Target, an ABM domain-containing protein: MTTSRLVADLEPPYYTAVFTSLRPDNPEGYAETSEHMQEIVKQIPGFLGYESARTPGGIGITVAYFRDEESLTAWRQNAEHQSAQRRGREQWYDAYSLHIGKVERSYSFERE

Starting nanobody binder, numbered sequentially along the chain: DVQLVESGGGLVQPGGSLRLSCAYSGSDVSIVAVDWYRQAPGKERELVAGIIIRIYGGADSTNYADSVKGRFTISRDSAKNTVYLQMNSLKPEDTAVYYCNAYTLVLFELIGYWGQGTQVTVSS

Co-folded model of the target and the binder:
Amino acid sequence: MTTSRLVADLEPPYYTAVFTSLRPDNPEGYAETSEHMQEIVKQIPGFLGYESARTPGGIGITVAYFRDEESLTAWRQNAEHQSAQRRGREQWYDAYSLHIGKVERSYSFERE
Amino acid sequence: DVQLVESGGGLVQPGGSLRLSCAYSGSDVSIVAVDWYRQAPGKERELVAGIIIRIYGGADSTNYADSVKGRFTISRDSAKNTVYLQMNSLKPEDTAVYYCNAYTLVLFELIGYWGQGTQVTVSS
Repeated sequence: MTTSRLVADLEPPYYTAVFTSLRPDNPEGYAETSEHMQEIVKQIPGFLGYESARTPGGIGITVAYFRDEESLTAWRQNAEHQSAQRRGREQWYDAYSLHIGKVERSYSFERE
Repeated sequence: DVQLVESGGGLVQPGGSLRLSCAYSGSDVSIVAVDWYRQAPGKERELVAGIIIRIYGGADSTNYADSVKGRFTISRDSAKNTVYLQMNSLKPEDTAVYYCNAYTLVLFELIGYWGQGTQVTVSS
């Protein structure tokens, strides 16, 4: 298995959610490593993968990929049902945005 | 404010049992995964057991280190925001500080927390 950090070889169409955030100066908790998130999200039907990065003390970006819009919606609703998303958003972030899009074409490169 | 409190540690003889608890509270957080780690003196911290709570429904997923498989059981009580580690057939080698590491999901990011740890000592 390759150790690529990128989600690749997804067959369009699929859906993406782009989550961009700013954490406060004294954040509660720590942002997880990508390894833990990948293990947790594998149990969600329709989740295809994600990529994440955060600059020290700055902006964080997570891009999540879903088979279809229904799967993405079910993820968001399930997280809101567990209440942490609704209340934790204001506790964990100074600001955030979420953009949802349909990917109709994609391509990738990886050097040998 | 999110708090994790481990409890249930103590001194026990070889072959005995203990049940550790990891209770999480504050700020209305919901935990989606919990790992138990342990660290013995002079050794690196190691994963002991983990539980992934099915966010979409269904059964939880559990995993165990080979050294504890068959003796330790991780479980949860969804009504009490608590994850348990039942430790049976304890051996001197199980002596360590046990830590819970819990994660909450906020949109598309996991936020992790460590407890302060609880000491388990297995000694004659």

All structures here are computed, and whether an edit strengthens, weakens or maintains binding is a prediction rather than a measurement.

## Trial 1

Q: Binder Asp35 grazes target His36. In CDR3, Tyr103 hydrogen-bonds to target Tyr30, and Leu110 rests against target His36, Met37 and Ile40. What do Asp35 to Gly, Tyr103 to Asn and Leu110 to Val do to the interaction?

A: They are predicted to loosen it. Gly35 makes no lasting contact, while Asn103 and Val110 engage target Ser34 and leave His36. Smaller side chains probably cover this helix less well.

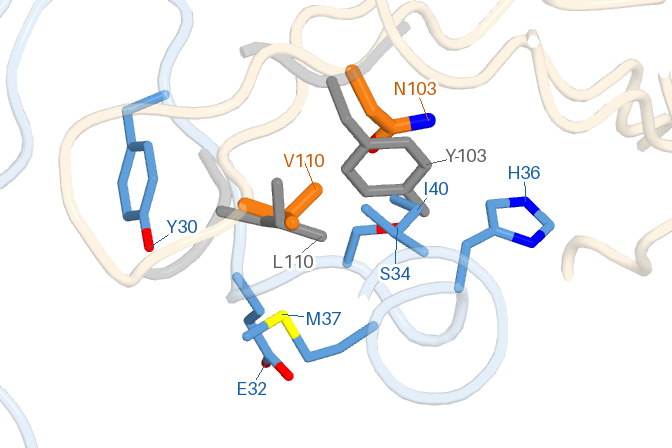
Leu110 to Val and Tyr103 to Asn near target Tyr30, Ser34 and His36, with old side chains gray, new ones orange and target residues blue. In every panel, a dashed line is a polar contact in that particular model; only those that persist from model to model count as bonds in the text.

## Trial 2

Q: Binder Ser30 and Thr104 brush target Gln82 and Trp92 respectively, and Leu107 lies against target Phe19 and Tyr96. Should Ser30 to Arg, Thr104 to Arg and Leu107 to Gly be avoided?

A: Not necessarily; the prediction is neutral, and the starting design stays. The binder shifts and Gly107 makes only faint contact. The arginines may compensate, with Arg30 against target Gln82 and Arg104 hydrogen-bonded to target Gln85.

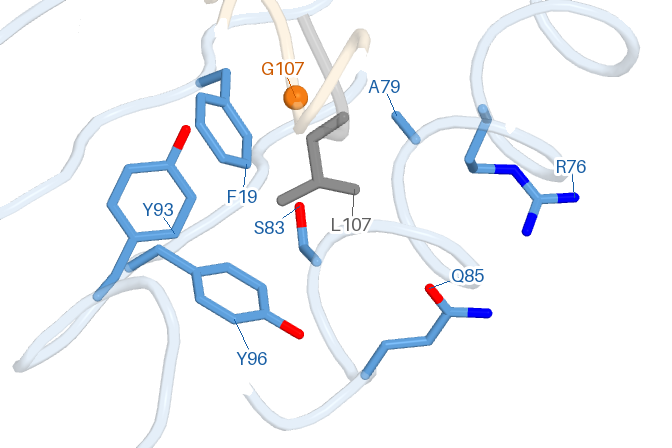
Leu107 to Gly near target Phe19, Tyr93 and Tyr96.

## Trial 3

Q: Binder Tyr56, in CDR2, skims target Asn78, and Ile111 sits on the target's Gly29 to Ala31 loop. Is the variant with Tyr56 to Phe and Ile111 to Leu an upgrade or a downgrade?

A: A predicted downgrade. Phe56 settles against target Ile44 and Asn78, and Leu111 moves to target Trp92. These reasonable-looking contacts do not explain the decline.

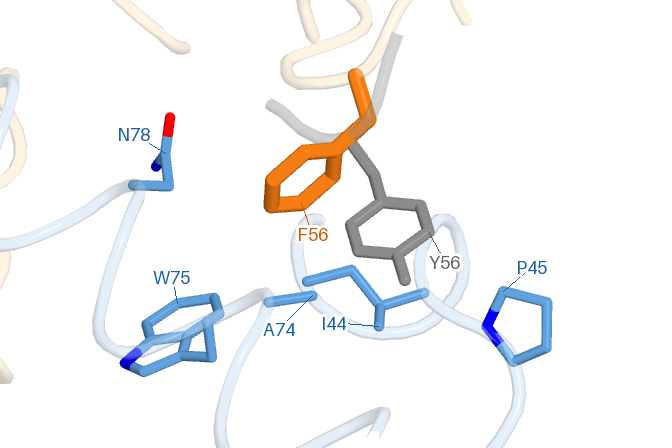
Tyr56 to Phe near target Ile44, Trp75 and Asn78.

## Trial 4

Q: Binder Leu105 touches target Met37 and Trp75, Glu109 forms a salt bridge with target Arg54, and Ile111 lies by target Tyr30. With Leu105 to Gln, Glu109 to Asp and Ile111 to Tyr, is the binder at least as good as the best design so far?

A: Yes, it matches it in the prediction, without replacing it. Asp109 keeps the salt bridge, Gln105 meets target Gln82, and Tyr111 reaches target Arg23 and Trp92. Retained charge and bulk probably make the exchange even.

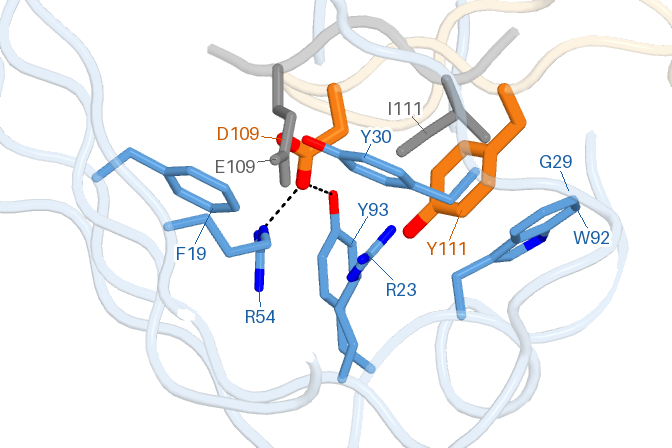
Glu109 to Asp and Ile111 to Tyr near target Arg23, Arg54 and Trp92.

## Trial 5

Q: Binder Ala33 grazes target Ile40, while Tyr103 and the Gly112 backbone hydrogen-bond to target Tyr30. How do Ala33 to Gly, Tyr103 to Phe and Gly112 to Pro affect the interaction?

A: The modelled interaction holds, and the edits are not kept. Gly33 has no stable partner, Phe103 lies on target Thr33 and His36, and Pro112 trades its hydrogen bond for packing around target Tyr30. At position 103, the ring seems to matter more than the hydroxyl.

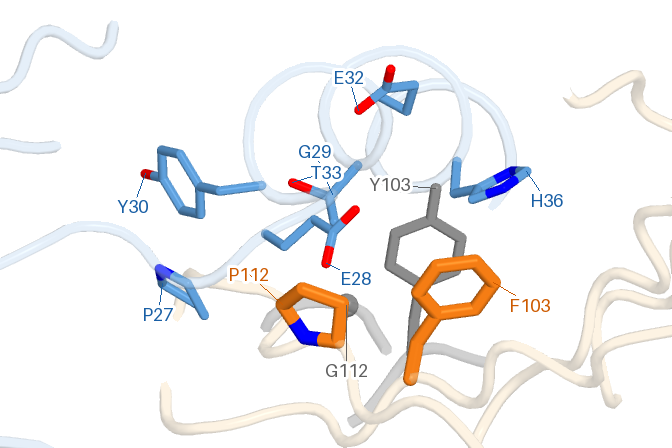
Gly112 to Pro and Tyr103 to Phe near target Tyr30, Thr33 and His36.

## Trial 6

Q: Binder Phe108 occupies a largely hydrophobic target pocket that includes Ala17, Phe19, Phe66, Trp75 and Leu98. Glu109 pairs with target Arg54, and Ile111 touches target Tyr30. Should Phe108 to Val, Glu109 to Ser and Ile111 to Gly be avoided?

A: Yes, predicted binding drops. No reliable arrangement of the complex emerges, so new contacts are unknown. An underfilled pocket, a missing charge and lost packing could each contribute.

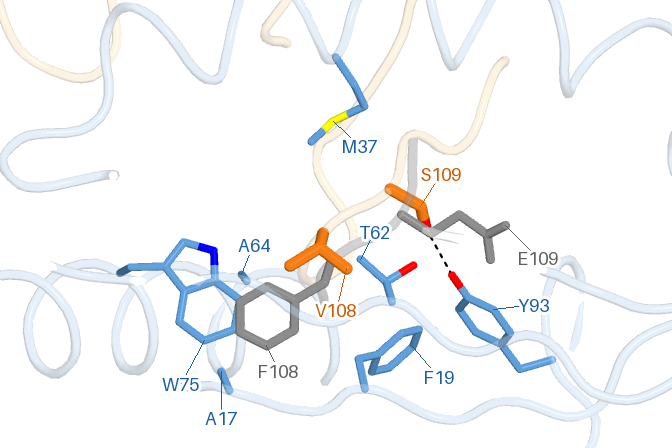
Phe108 to Val and Glu109 to Ser near target Phe19, Trp75 and Tyr93.

## Trial 7

Q: Binder Leu105 leans on target Met37 and Trp75, and Phe108 sits in the target's pocket. Do Leu105 to Lys and Phe108 to Glu make an upgrade or a downgrade?

A: A large predicted downgrade, with the binder's placement uncertain. Both edits bring charge to greasy surfaces, where shedding water is likely to be costly.

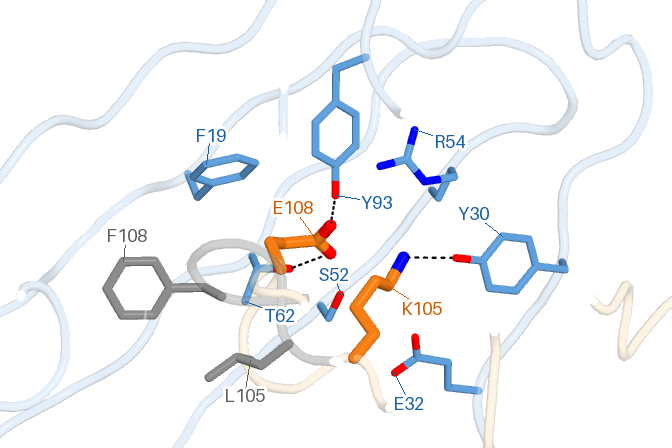
Phe108 to Glu and Leu105 to Lys with target Phe19, Arg54 and Tyr93.

## Trial 8

Q: Binder Val106 touches target Trp92 and Tyr93, and Leu110 lies along the target helix bearing Met37 and Ile40. Does the variant with Val106 to Thr and Leu110 to Ile at least equal the best design so far?

A: Yes, it is predicted to tie, so the starting design remains. Thr106 keeps target Trp92 and hydrogen-bonds to Tyr93, while Ile110 keeps target Met37 and Ile40. Both edits roughly preserve size, which probably preserves the fit.

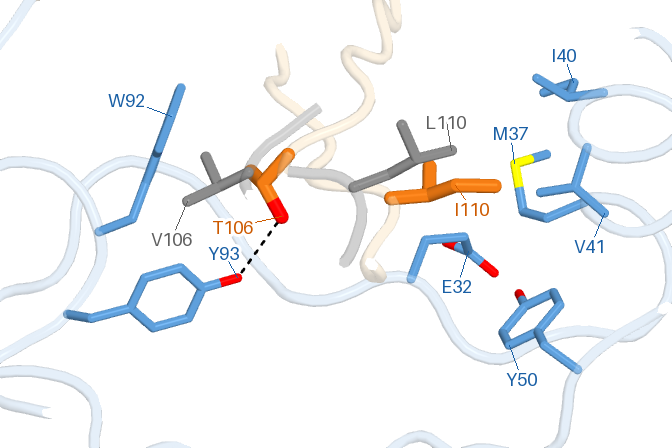
Leu110 to Ile and Val106 to Thr near target Met37, Ile40, Trp92 and Tyr93.

## Trial 9

Q: Binder Ala33 brushes target Ile40, the Ile55 backbone hydrogen-bonds to target Asn78, and Tyr103 covers target Tyr30, Glu32 and His36. What happens to the interaction with Ala33 to Ile, Ile55 to His and Tyr103 to Glu?

A: It loosens in the prediction. The binder docks differently, with Ile33 on target Ser83, His55 bonded to target Glu80, and Glu103 only skimming target Gly88. Replacing a ring with an acid near target Glu32 may disfavor the original placement.

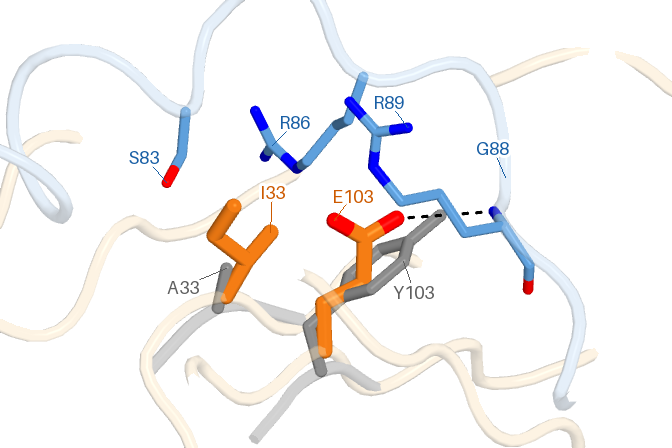
Tyr103 to Glu and Ala33 to Ile near target Ser83 and Gly88, with the old binder laid onto the new pose.

## Trial 10

Q: Binder Asp28 lightly touches target Ala84 and its neighbors, Gly57 has no regular partner, and Leu107 contacts target Phe19 and Tyr96. Should Asp28 to Ser, Gly57 to Ser and Leu107 to Pro be avoided?

A: Not necessarily; they are computed to be neutral and are not carried forward. The binder shifts, and the serines make little contact. Pro107 keeps a backbone hydrogen bond to target Trp75 and meets Arg76 and Ala79. As in trial 2, this leucine appears replaceable.

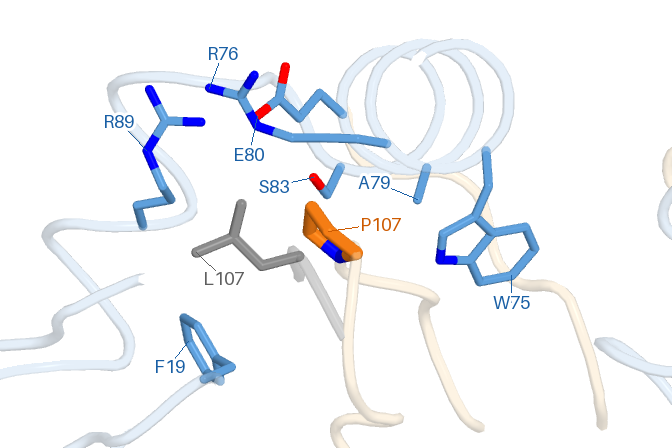
Leu107 to Pro near target Trp75, Arg76 and Ala79.

## Trial 11

Q: Binder Ile52, in CDR2, rests on target Glu39 and Ile40, and Tyr113 on target Glu28, Gly29 and Trp92. Is the variant with Ile52 to Thr and Tyr113 to Arg an upgrade or a downgrade?

A: A predicted upgrade, and it becomes the best design so far. Thr52 keeps the packing and adds a hydrogen bond to target His36, while Arg113 makes only light contact. Binder Tyr56 gains target Ile40, and hydrogen bonds to target Tyr30 are lost. Threonine's methyl and hydroxyl plausibly suit this partly polar helix face, though neither edit is tested alone.

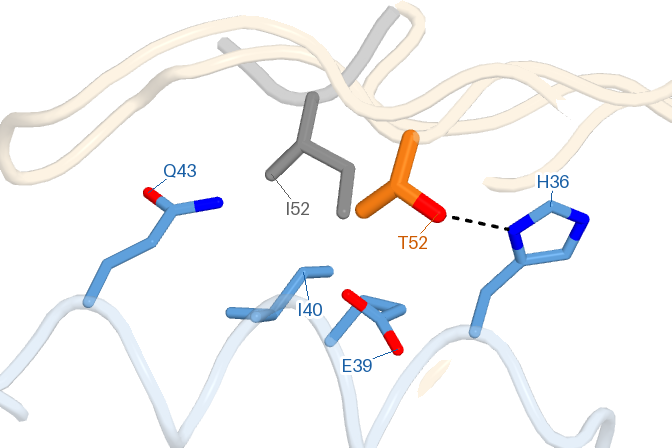
Ile52 to Thr near target His36, Glu39 and Ile40.

## Trial 12

Q: Binder Ile53 now has a backbone hydrogen bond to target Gln43, Tyr56 nestles among target Ile40, Ile44 and Trp75, and Leu110 touches target His36, Met37 and Ile40. Do Ile53 to Ser, Tyr56 to Thr and Leu110 to Tyr give a binder at least as good as the best design so far?

A: No, it is predicted to fall far short, and no dependable pose is found. Thr56 probably cannot replace the ring's broad contact, and Tyr110 may crowd the helix.

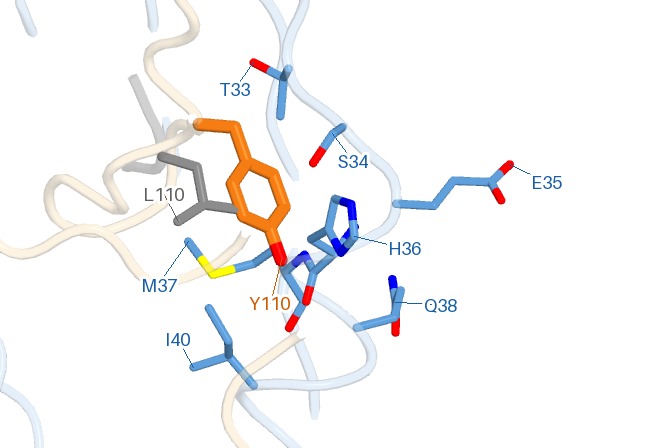
Leu110 to Tyr near target His36, Met37 and Ile40, with the variant laid onto the earlier design's pose.

## Trial 13

Q: Binder Arg54 grazes target Gln43, Thr104 contacts target Trp92, and Leu110 lies against target Met37 and Ile40. What do Arg54 to Val, Thr104 to Ile and Leu110 to Glu do to the interaction?

A: They loosen it sharply in the model. Val54 and Ile104 pack against the same partners, while Glu110 hydrogen-bonds to target Ser34 and the Met37 backbone but loses Ile40. Charge on a hydrophobic patch is the likeliest cause.

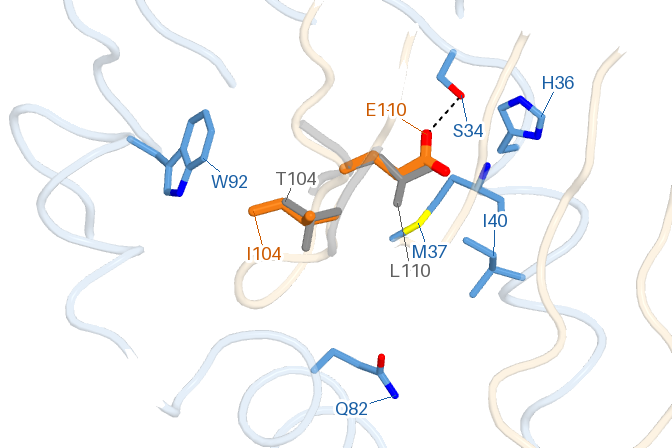
Leu110 to Glu and Thr104 to Ile near target Ser34, Met37, Ile40 and Trp92.

## Trial 14

Q: Binder Asp28 and Gly57 lightly touch target Ala84 and Gln43 respectively, and Phe108 sits in the target's pocket. Should Asp28 to Ser, Gly57 to Ser and Phe108 to Tyr be avoided?

A: No, they boost predicted binding, and this becomes the best design so far. Ser28 stays peripheral, Ser57 hydrogen-bonds to the target Gln43 backbone, and Tyr108 keeps the pocket contacts while reaching target Thr62. A fuller pocket may help. Both serines appeared in neutral trial 10, but among other differences, so Tyr108 cannot take sole credit.

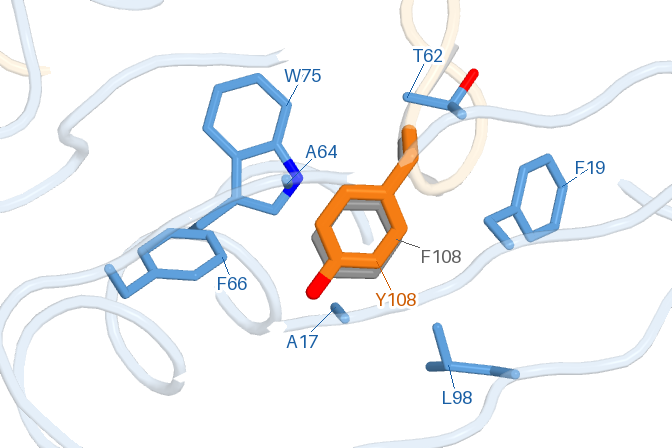
Phe108 to Tyr among target Phe19, Thr62, Phe66 and Trp75.

## Trial 15

Q: Binder Tyr103 covers target Thr33 and His36, Leu105 touches target Met37, Trp75, Ala79 and Gln82, and Arg113 now forms a salt bridge with target Glu28. Do Tyr103 to Ala, Leu105 to Ser and Arg113 to Ser amount to an upgrade or a downgrade?

A: A steep predicted downgrade, without a trustworthy model of the complex. The short replacements probably give up both packing and the charge pair.

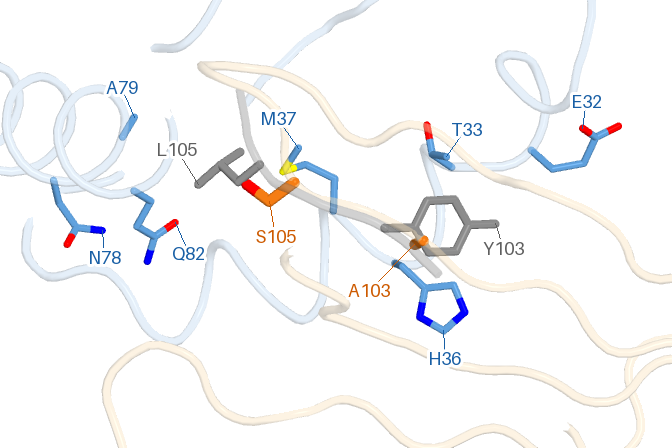
Leu105 to Ser and Tyr103 to Ala near target Thr33, His36, Met37 and Gln82.

## Trial 16

Q: Binder Ser28 skims target Gln82 and Gln85, and Leu110 fits against target Thr33, His36, Met37 and Ile40. With Ser28 to Asn and Leu110 to Tyr, does the binder at least match the best design so far?

A: No, its predicted binding is much weaker. Asn28 remains marginal, and Tyr110 reaches target Val41 but loses His36 and Ile40. The binder shifts, breaking CDR1 contacts with target Gln82. Together with trial 12, this suggests tyrosine is too bulky here.

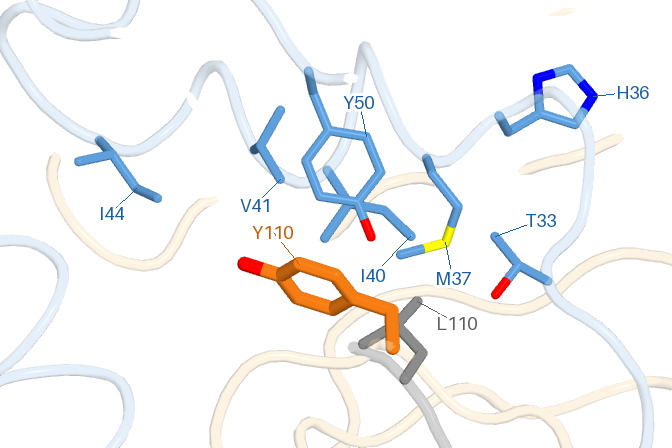
Leu110 to Tyr near target Thr33, Met37, Ile40 and Val41.

## Trial 17

Q: Binder Ser28 brushes target Gln82 and Gln85, and Ile111 rests on target Trp92 and Tyr93. How do Ser28 to Pro and Ile111 to Leu change the interaction?

A: They are expected to loosen it greatly. The binder adopts a different pose, with Pro28 free and Leu111 on target Tyr93 and Tyr96. Proline may distort CDR1, though Leu111 also accompanied the decline in trial 3. The contacts do not settle the cause.

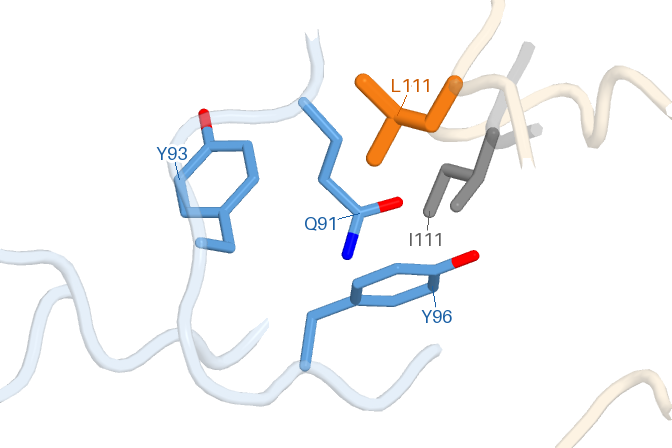
Ile111 to Leu near target Tyr93 and Tyr96, with the old binder laid onto the new pose.

## Trial 18

Q: Binder Ser30 shares a backbone hydrogen bond with target Gln82, while Tyr103 and Leu110 cover target Thr33 and His36. Should Ser30 to Ala, Tyr103 to Ser and Leu110 to Val be avoided?

A: Yes, predicted binding drops steeply. Ala30 and Ser103 only graze their former partners, and Val110 loses target His36 and Ile40. As in trial 1, shrinking positions 103 and 110 probably leaves the helix poorly covered.

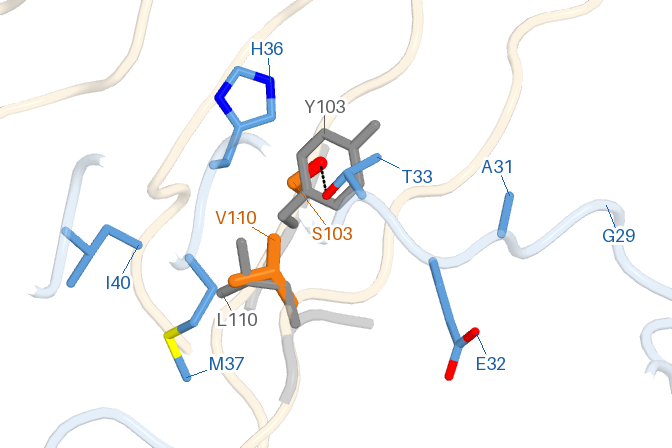
Leu110 to Val and Tyr103 to Ser near target Thr33, His36, Met37 and Ile40.

## The best design

The best design overall comes from trial 14 and carries Asp28 to Ser, Ile52 to Thr, Gly57 to Ser, Phe108 to Tyr and Tyr113 to Arg. It is predicted to bind far better than the start, with moderate confidence in the modelled interface.

Final sequence: DVQLVESGGGLVQPGGSLRLSCAYSGSSVSIVAVDWYRQAPGKERELVAGITIRIYSGADSTNYADSVKGRFTISRDSAKNTVYLQMNSLKPEDTAVYYCNAYTLVLYELIGRWGQGTQVTVSS

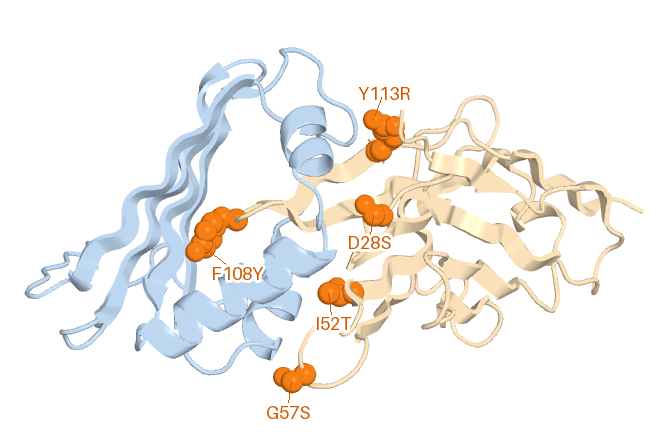
The whole final complex, with the target pale blue, the binder pale orange and side chains that differ from the start as orange spheres.

## What this target wants

CDR3 carries most of the modelled interface. The predictions favor an aromatic ring at binder position 108 for the target pocket around Phe19, Phe66 and Trp75. Against the target helix bearing His36 and Met37, they favor a ring at binder 103 and leucine or isoleucine at 110. Binder 105 suits a sizeable uncharged side chain, and an acid at 109 complements target Arg23 and Arg54. Binder 106 and 111 pack against target Trp92 and Tyr93, while 107 tolerates change.

At the edges, the favored design uses binder Thr52 and Ser57 for hydrogen bonds to target His36 and Gln43, Tyr56 for packing on target Ile44, and Arg113 opposite target Glu28.

Since edits came in groups, individual effects remain inferences. The predictions argue against charge at binder 105, 108 or 110, small side chains at 103 or 108, valine or tyrosine at 110, and leucine at 111.